Mutating a nanobody against a Fis family transcriptional regulator

The target was a Fis family transcriptional regulator from Burkholderiaceae, or possibly one domain of it: MLLPLSSAKVRALSLENHLALATVRAGGGDLDQISCLIRVVYLAYFMRNETTSGVDLGAYRDAEAVLDACLKRVEQDEPCLLLDQEQRIVERVLALHDEQLAAAPKFRYLEAWEQLQRFVASGKPSPIRALSAG

The starting binder was this nanobody, numbered sequentially rather than by an antibody scheme: QVQLVESGGALVQPGGSLRLSCAASGFTFSDYSMRWYRQAPGKEREWVATIISGSFLTAYEDSVKGRFTISRDDARNTVYLQMNSLKPEDTAVYYCAKRDDDSSRTRGPLSWGQGTQVTVSS

Folding the sequences together gives this model.
Amino acid sequence: MLLPLSSAKVRALSLENHLALATVRAGGGDLDQISCLIRVVYLAYFMRNETTSGVDLGAYRDAEAVLDACLKRVEQDEPCLLLDQEQRIVERVLALHDEQLAAAPKFRYLEAWEQLQRFVASGKPSPIRALSAG
Amino acid sequence: QVQLVESGGALVQPGGSLRLSCAASGFTFSDYSMRWYRQAPGKEREWVATIISGSFLTAYEDSVKGRFTISRDDARNTVYLQMNSLKPEDTAVYYCAKRDDDSSRTRGPLSWGQGTQVTVSS
């Protein structure tokens, strides 16, 4: 249970995630690629404490907002094209997640998936903790 | 053939709740993302909510976010819309929909149901 993900699994996940971003960037994204990226943002958020680089909640909120905007455009029959800055925002989270996948024990990754499933079942609009007042 | 049958529309007071259902047949339901749209009198149909196949993730139009919840039951081929804190501006015919894409979840025309009337009146 304390063993990390295999190097092969880490590489396969990273490739899948970065390919989804490239597809959305090029304007070819559909619900599959957008859904993949949103899932990565939420998994990275749930794993945010597995690396020191992952503690900035702003990174996850910004990426969620970019991808939510893309999803809305797709649902309104508009292309999902990312501006250079928007791509950088999402790419940062993918890079944070690559670090998490390389560093975390496998059971932490499985726990993140369980948290994602609980969030989906909750019907809440976002799992990402809001900024505290004050 | 593709059939989408909405039900559950009613007259309710502002602040009330309704649950809409959409029974689906004629396609592999679990493969398709499902959507709710609505159309107020004299207006264009507008997107309300989506539930993405496989991932269970959802998206909402801004004016309903936090008040409406889309869900699905793949075993019953049914999609739902739980509507809470209803406002007069939610008055519309509500339609469930899916894209008719025959090769992937890419863009394409939508298949619609007949709709169910929701009226929110003080």

All structures and binding outcomes here were predicted by computation, and none was measured.

The first design carried Ala59Val/Arg107Lys. In the binder's CDR2 loop, Ala59 had rested on target Leu71, while Arg107 in CDR3 had hydrogen-bonded to the backbone of target Val74 and formed a salt bridge with target Asp77. Against the starting nanobody, the variant was predicted to bind tighter, and both mutations were kept. Val59 reached target Lys72 as well as Leu71, whereas Lys107 only grazed Val74. Valine's extra nonpolar surface may have outweighed the lost polar contacts, though neither mutation was tested alone.

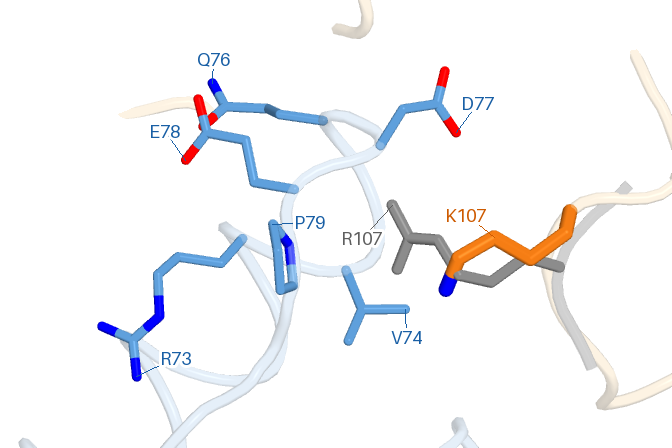
Arg107Lys near target Val74 and Asp77, with the old side chain gray, the new one orange and target residues blue. Each close-up shows one of several predicted models, with close polar atoms joined by dashes; the text goes by what most predictions agree on, which may be fewer bonds.

Thr50Lys/Thr106Leu replaced two binder threonines: Thr50, hydrogen-bonded to target Glu75, and Thr106, which lay against target Asp30 and Val74. Binding was expected to fall far below that of the best design so far, and the pair was dropped. The variant could not be placed reliably on the target, so its contacts were unknown. Either larger side chain might have crowded the interface.

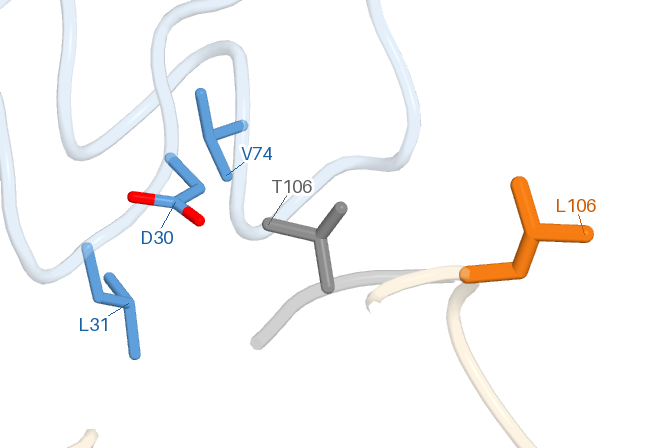
Thr106Leu, overlaid on the earlier pose, beside target Asp30, Leu31 and Val74.

Arg35Tyr/Ser104Trp put aromatic rings where binder Arg35 had formed a salt bridge with target Glu75 and binder Ser104 a hydrogen bond with target Asp32. This binder greatly underperformed the best design so far in the prediction and was set aside. No dependable complex emerged. Taking polar partners away from two acidic residues was a possible cause.

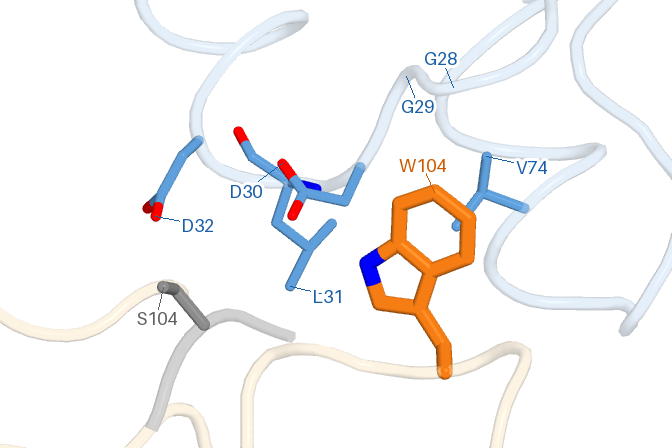
Ser104Trp, overlaid on the earlier pose, near target Gly28, Asp30 and Asp32.

Ser33His changed a single CDR1 residue that had only brushed target Leu31. With histidine in place, the nanobody was predicted to bind better, and this became the best design so far. His33 packed against Leu31 and hydrogen-bonded to target Asp32, while binder Lys107 gained a salt bridge with target Asp77. The ring probably spanned a gap that serine left open in this design.

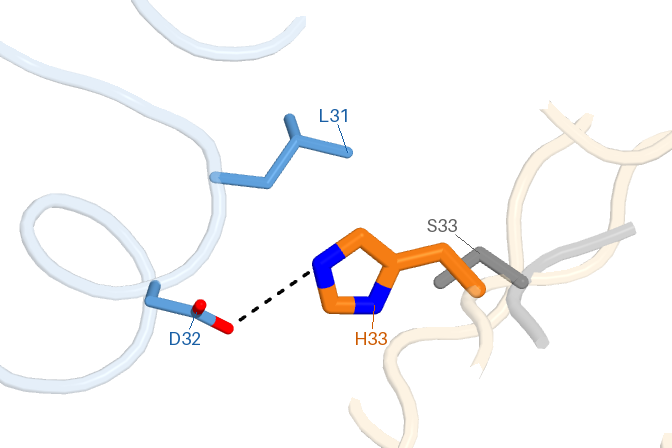
Ser33His beside target Leu31 and Asp32.

Next came Ile52Lys/Lys107Arg. Binder Ile52 had sat against target Leu31 and Ser35, and Lys107 had engaged target Asp77 and the Val74 backbone. The best design so far was expected to remain the better binder and was retained. Lys52 formed a salt bridge with target Asp32 but left Leu31, and Arg107 hardly reached Asp77. One new charge pair apparently did not repay the lost packing and polar bonds.

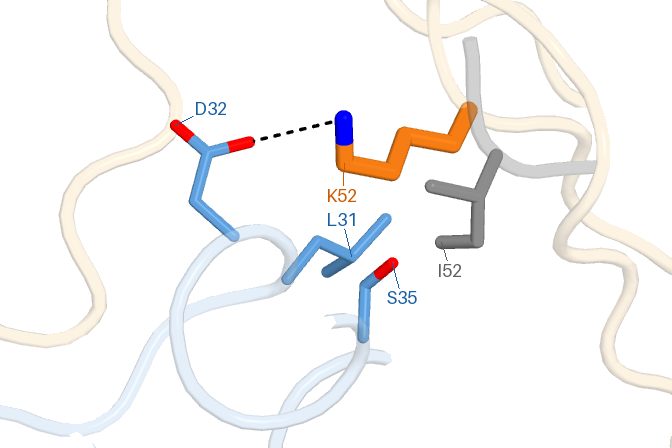
Ile52Lys among target Leu31, Asp32 and Ser35.

His33Asp/Val59Ala altered the histidine touching target Leu31 and Asp32 and the valine touching target Leu71 and Lys72. Compared with the best design so far, predicted binding was far weaker, so neither mutation was kept. Asp33 scarcely met Leu31, Ala59 lost Lys72, and both CDR3 salt bridges to target Asp77 disappeared, although that loop gained other contacts. Repulsion between binder Asp33 and target Asp32 may have compounded the thinner packing.

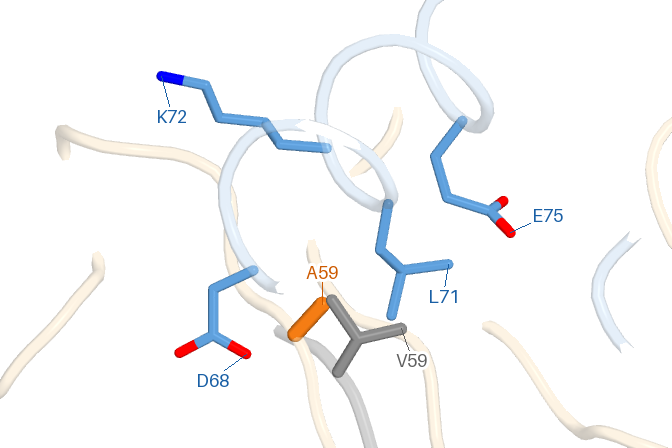
Val59Ala beside target Leu71 and Lys72.

Thr50Lys/Arg105Ile changed the threonine bonded to target Glu75 and a CDR3 arginine with no consistent target contact. Binding was expected to drop steeply relative to the best design so far, which stayed in place. The variant had no trustworthy bound arrangement. Since Arg105 had offered little direct contact, suspicion fell on Lys50, though a change in loop shape was also possible.

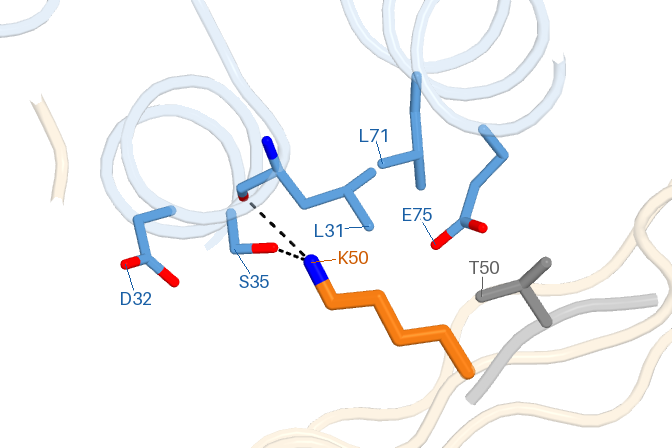
Thr50Lys near target Leu31, Leu71 and Glu75.

Phe56Tyr/Leu57Phe changed neighbors in CDR2. Phe56 had leaned on target Val120, and Leu57 on target Ser35 and Ile38. The new binder was predicted to outbind the best design so far, and both mutations were carried forward. Tyr56 stayed on Val120, while Phe57 kept leucine's contacts and added target Arg39, Tyr42, Leu116 and Val120. A phenyl ring plausibly suited this largely nonpolar helical surface, but its contribution was not separated from that of Tyr56.

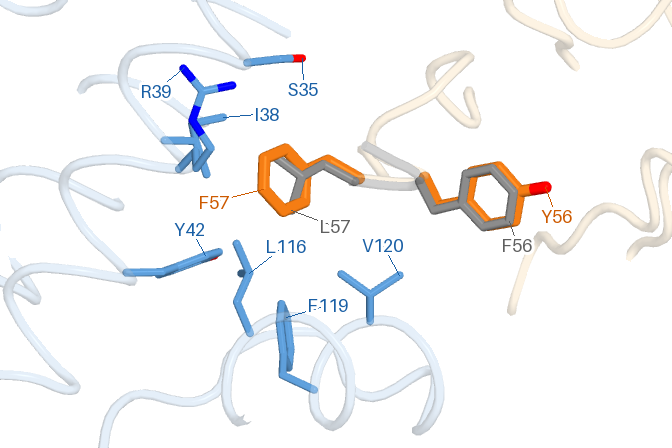
Phe56Tyr/Leu57Phe with target Ile38, Arg39, Tyr42, Leu116 and Val120.

Thr50Lys was then made alone, replacing the side chain that both packed against and hydrogen-bonded to target Glu75. With lysine there, the nanobody was predicted to bind far worse, and the mutation was discarded. Again no reliable complex was found, so this mutation alone was enough to unsettle the model. Although lysine can pair with glutamate, this position seemed to require threonine's compact shape and well-placed hydroxyl.

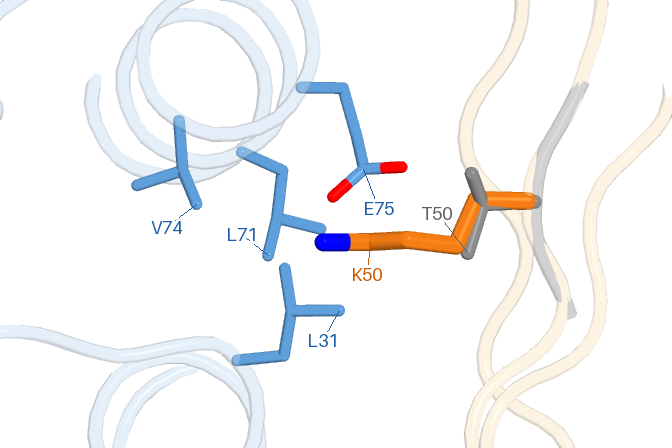
Thr50Lys, overlaid on the earlier pose, beside target Leu71, Val74 and Glu75.

Thr50Tyr/Phe57Tyr replaced the same partner of target Glu75 and added a hydroxyl to the ring lying against target Ile38 and Tyr42. The best design so far was expected to stay far ahead and was retained. The variant's position on the target was too uncertain to assign contacts. Crowding at binder position 50 would fit the lysine result, though Tyr57 could have contributed.

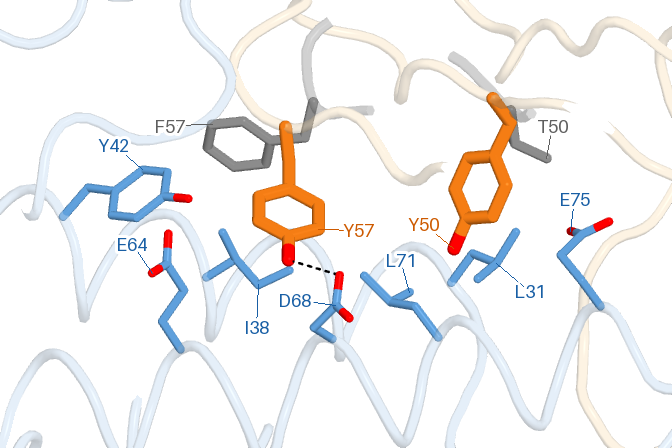
Thr50Tyr/Phe57Tyr with target Ile38, Tyr42, Leu71 and Glu75.

His33Ser/Ser55Gly shortened binder His33, which rested on target Leu31, and Ser55, which skimmed target Ser35 and Val120. The variant and the best design so far were predicted to bind about equally, so the mutations were not adopted. The nanobody shifted: Ser33 made little contact with Leu31, and binder Tyr56 moved from Val120 to target Ile38 and the Ser35 backbone. This rearrangement may have compensated for losing histidine.

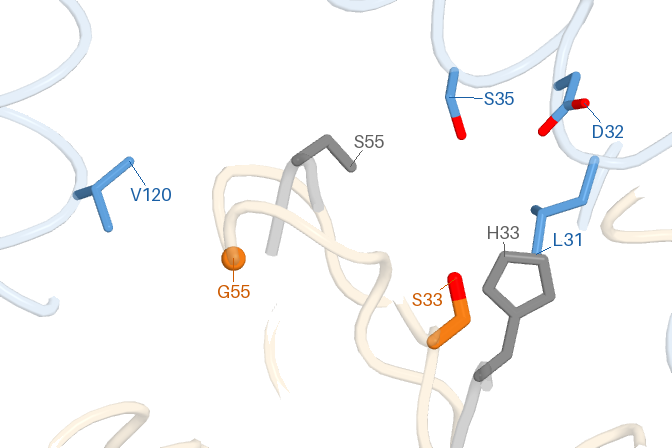
His33Ser/Ser55Gly near target Leu31, Ser35 and Val120.

Arg35Asn/Val59Lys removed the arginine paired with target Glu75 and the valine on target Leu71 and Lys72. Binding was expected to decrease sharply from the best design so far, and the pair was rejected. In a shifted pose, Lys59 formed salt bridges with target Glu64 and Asp68 and a hydrogen bond with target Tyr42. However, Asn35 hardly reached Glu75, and binder Thr50 and Ile52 both lost packing. The new polar bonds seemingly could not replace those central contacts.

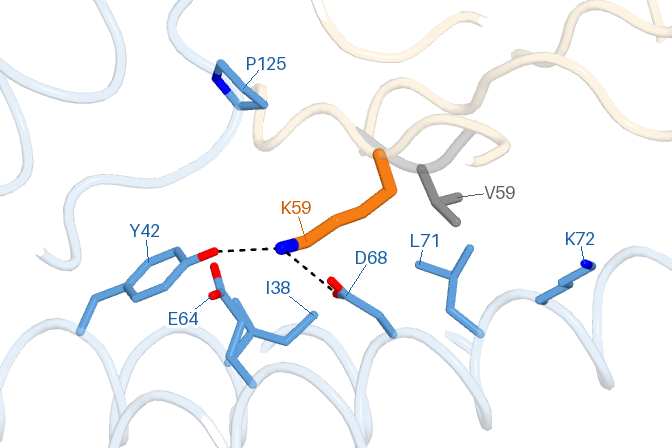
Val59Lys among target Tyr42, Glu64, Asp68 and Leu71.

Arg35Leu/Thr50Asn changed both the binder's salt bridge partner and its hydrogen bond partner for target Glu75. This design fell far short of the best design so far in predicted binding and was dropped. No credible binding geometry emerged. Leucine cannot balance a carboxylate's charge, and asparagine may not have reproduced threonine's fit.

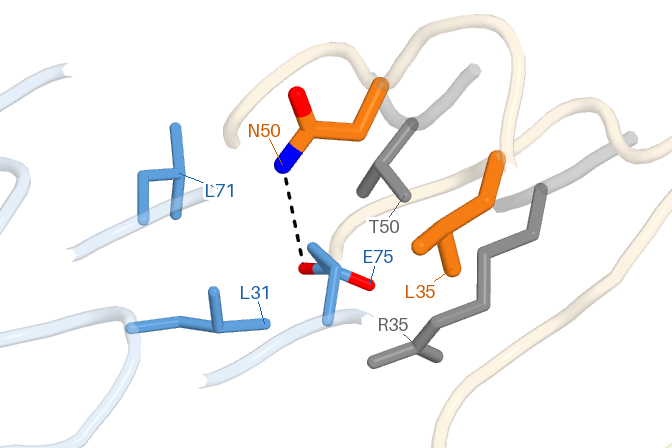
Arg35Leu/Thr50Asn near target Leu31, Leu71 and Glu75.

Tyr56Gly/Phe57Leu removed two binder rings, one on target Val120 and the other spread across the patch around target Ile38 and Leu116. With these mutations, modelled binding was about the same, and the best design so far was kept. Gly56 barely met Val120, while Leu57 held target Ser35, Ile38 and Tyr42. The reduced contacts did not explain the tie, which cautioned against treating either ring as essential.

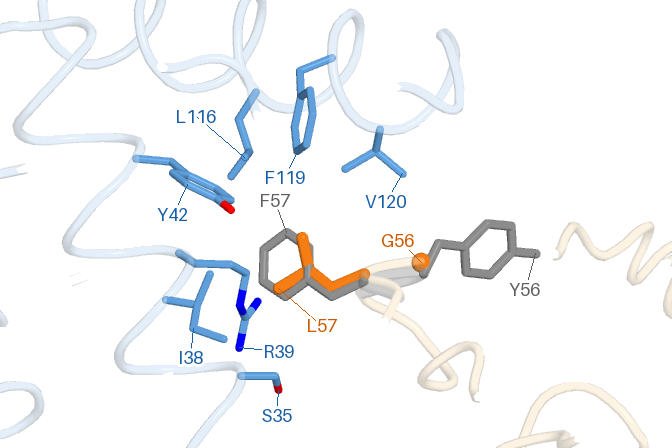
Tyr56Gly/Phe57Leu with target Ser35, Ile38, Tyr42 and Val120.

Phe57Trp/Ser104Arg enlarged the ring on that same patch and replaced a serine now hydrogen-bonded to the backbone of target Gly28. The best design so far was predicted to remain much the stronger binder and was retained. Despite its size, Trp57 lost target Arg39, Leu116 and Val120, and Arg104 merely grazed target Asp30. Either side chain may have been too bulky for its site.

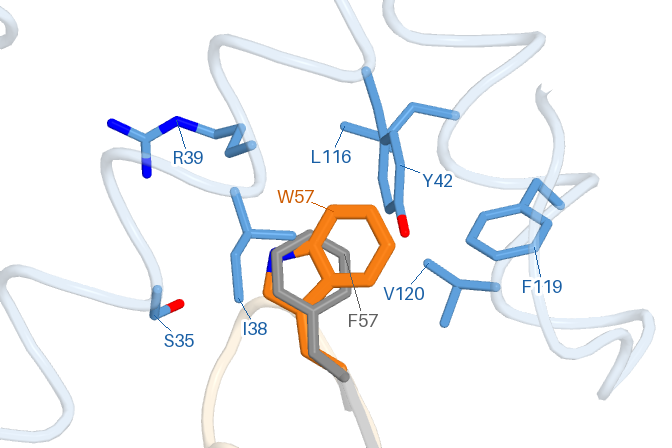
Phe57Trp with target Ile38, Arg39, Tyr42, Leu116 and Val120.

Ile52Val trimmed one carbon from a binder side chain nestled against target Leu31, Ser35 and Leu71. Against the best design so far, the variant was predicted to bind far more weakly, so isoleucine stayed. Val52 retained only a faint contact with Ser35. Isoleucine's extra reach was probably needed to meet the two leucines, showing how much a conservative mutation can matter.

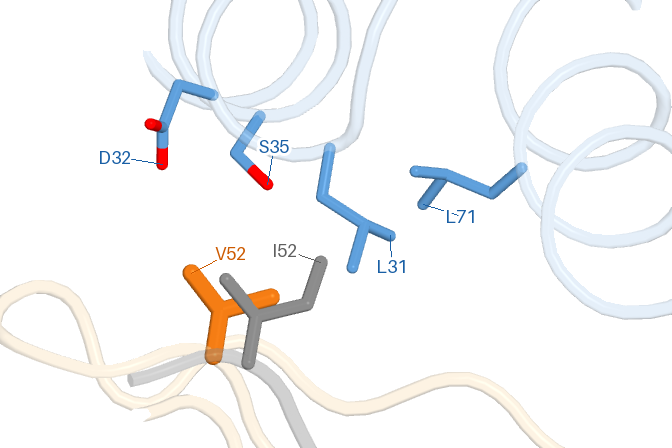
Ile52Val among target Leu31, Ser35 and Leu71.

Tyr56Val/Val59Tyr exchanged the binder side chains on target Val120 and on target Leu71 and Lys72. Binding was expected to fall far below that of the best design so far, and the exchange was not kept. Val56 still touched Val120, but Tyr59 traded Lys72 for target Ile38. Binder Ile52 lost Leu71, and binder Lys65 lost its salt bridge with target Asp68 and approached the like-charged Lys72. The larger residue at 59 may have disturbed its neighbors.

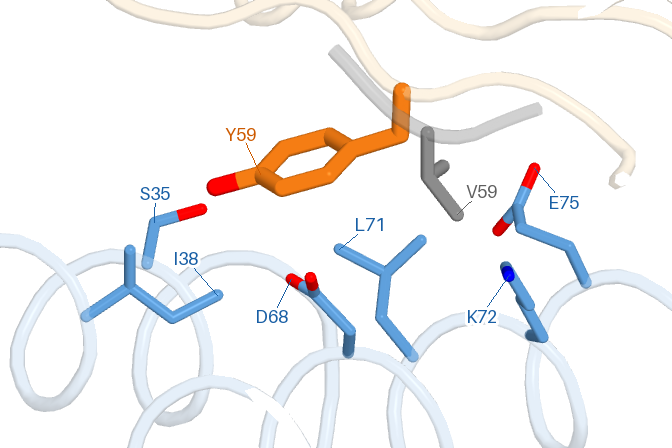
Val59Tyr near target Ile38, Asp68, Leu71 and Lys72.

Arg99His/Ser104His changed two CDR3 residues, the arginine paired with target Asp77 and the serine bonded to target Gly28. This binder was predicted to underperform the best design so far and was set aside. His99 made no lasting contact, His104 only brushed target Asp32, and binder Lys107 lost its hydrogen bond to target Val74. Histidine, shorter than arginine and mostly neutral, was probably a poorer partner for Asp77, although either mutation could have been responsible.

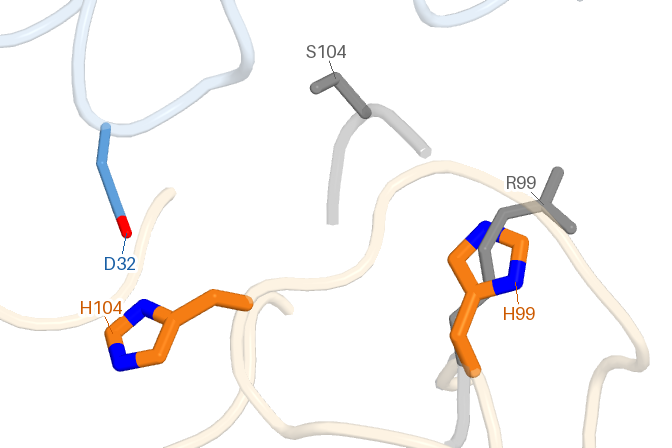
Arg99His/Ser104His with target Asp32, the earlier binder overlaid on the new pose.

The best design overall carried Ser33His/Phe56Tyr/Leu57Phe/Ala59Val/Arg107Lys and was predicted to bind far better than the starting nanobody, with a confidently modelled interface: QVQLVESGGALVQPGGSLRLSCAASGFTFSDYHMRWYRQAPGKEREWVATIISGSYFTVYEDSVKGRFTISRDDARNTVYLQMNSLKPEDTAVYYCAKRDDDSSRTKGPLSWGQGTQVTVSS

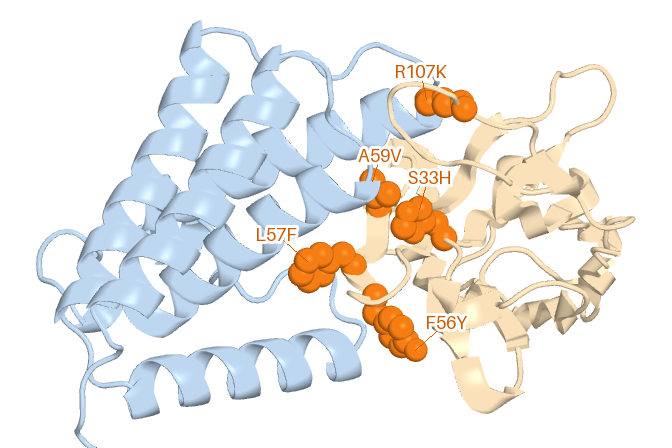
The final complex, with the target pale blue, the binder pale orange and side chains that differ from the start as orange spheres.

The predictions favored a binder that met target Glu75 with positive Arg35 and compact, hydrogen-bonding Thr50, and reached target Leu31 and Leu71 with the full nonpolar length of Ile52. Single mutations supported positions 50 and 52, whereas the case for Arg35 rested on pairs. Around this center, the favored binder had a modest hydrophobic valine at 59, phenylalanine or leucine at 57, and small, polar Ser104 against the target's loop. Binder Arg99 and Lys107 paired with target Asp77, while framework Asp62 and Lys65, never mutated, paired with target Lys72 and Asp68. Binder His33 helped when introduced, but both it and Tyr56 proved replaceable alongside another mutation.

The predictions most clearly disfavored lysine at binder position 50 and valine at 52. Paired mutations also argued against removing the positive charge at 35 or 99, placing an acid at 33, or adding bulk beyond Phe57, Val59 and Ser104. New salt bridges did not rescue designs that gave up existing packing and polar bonds.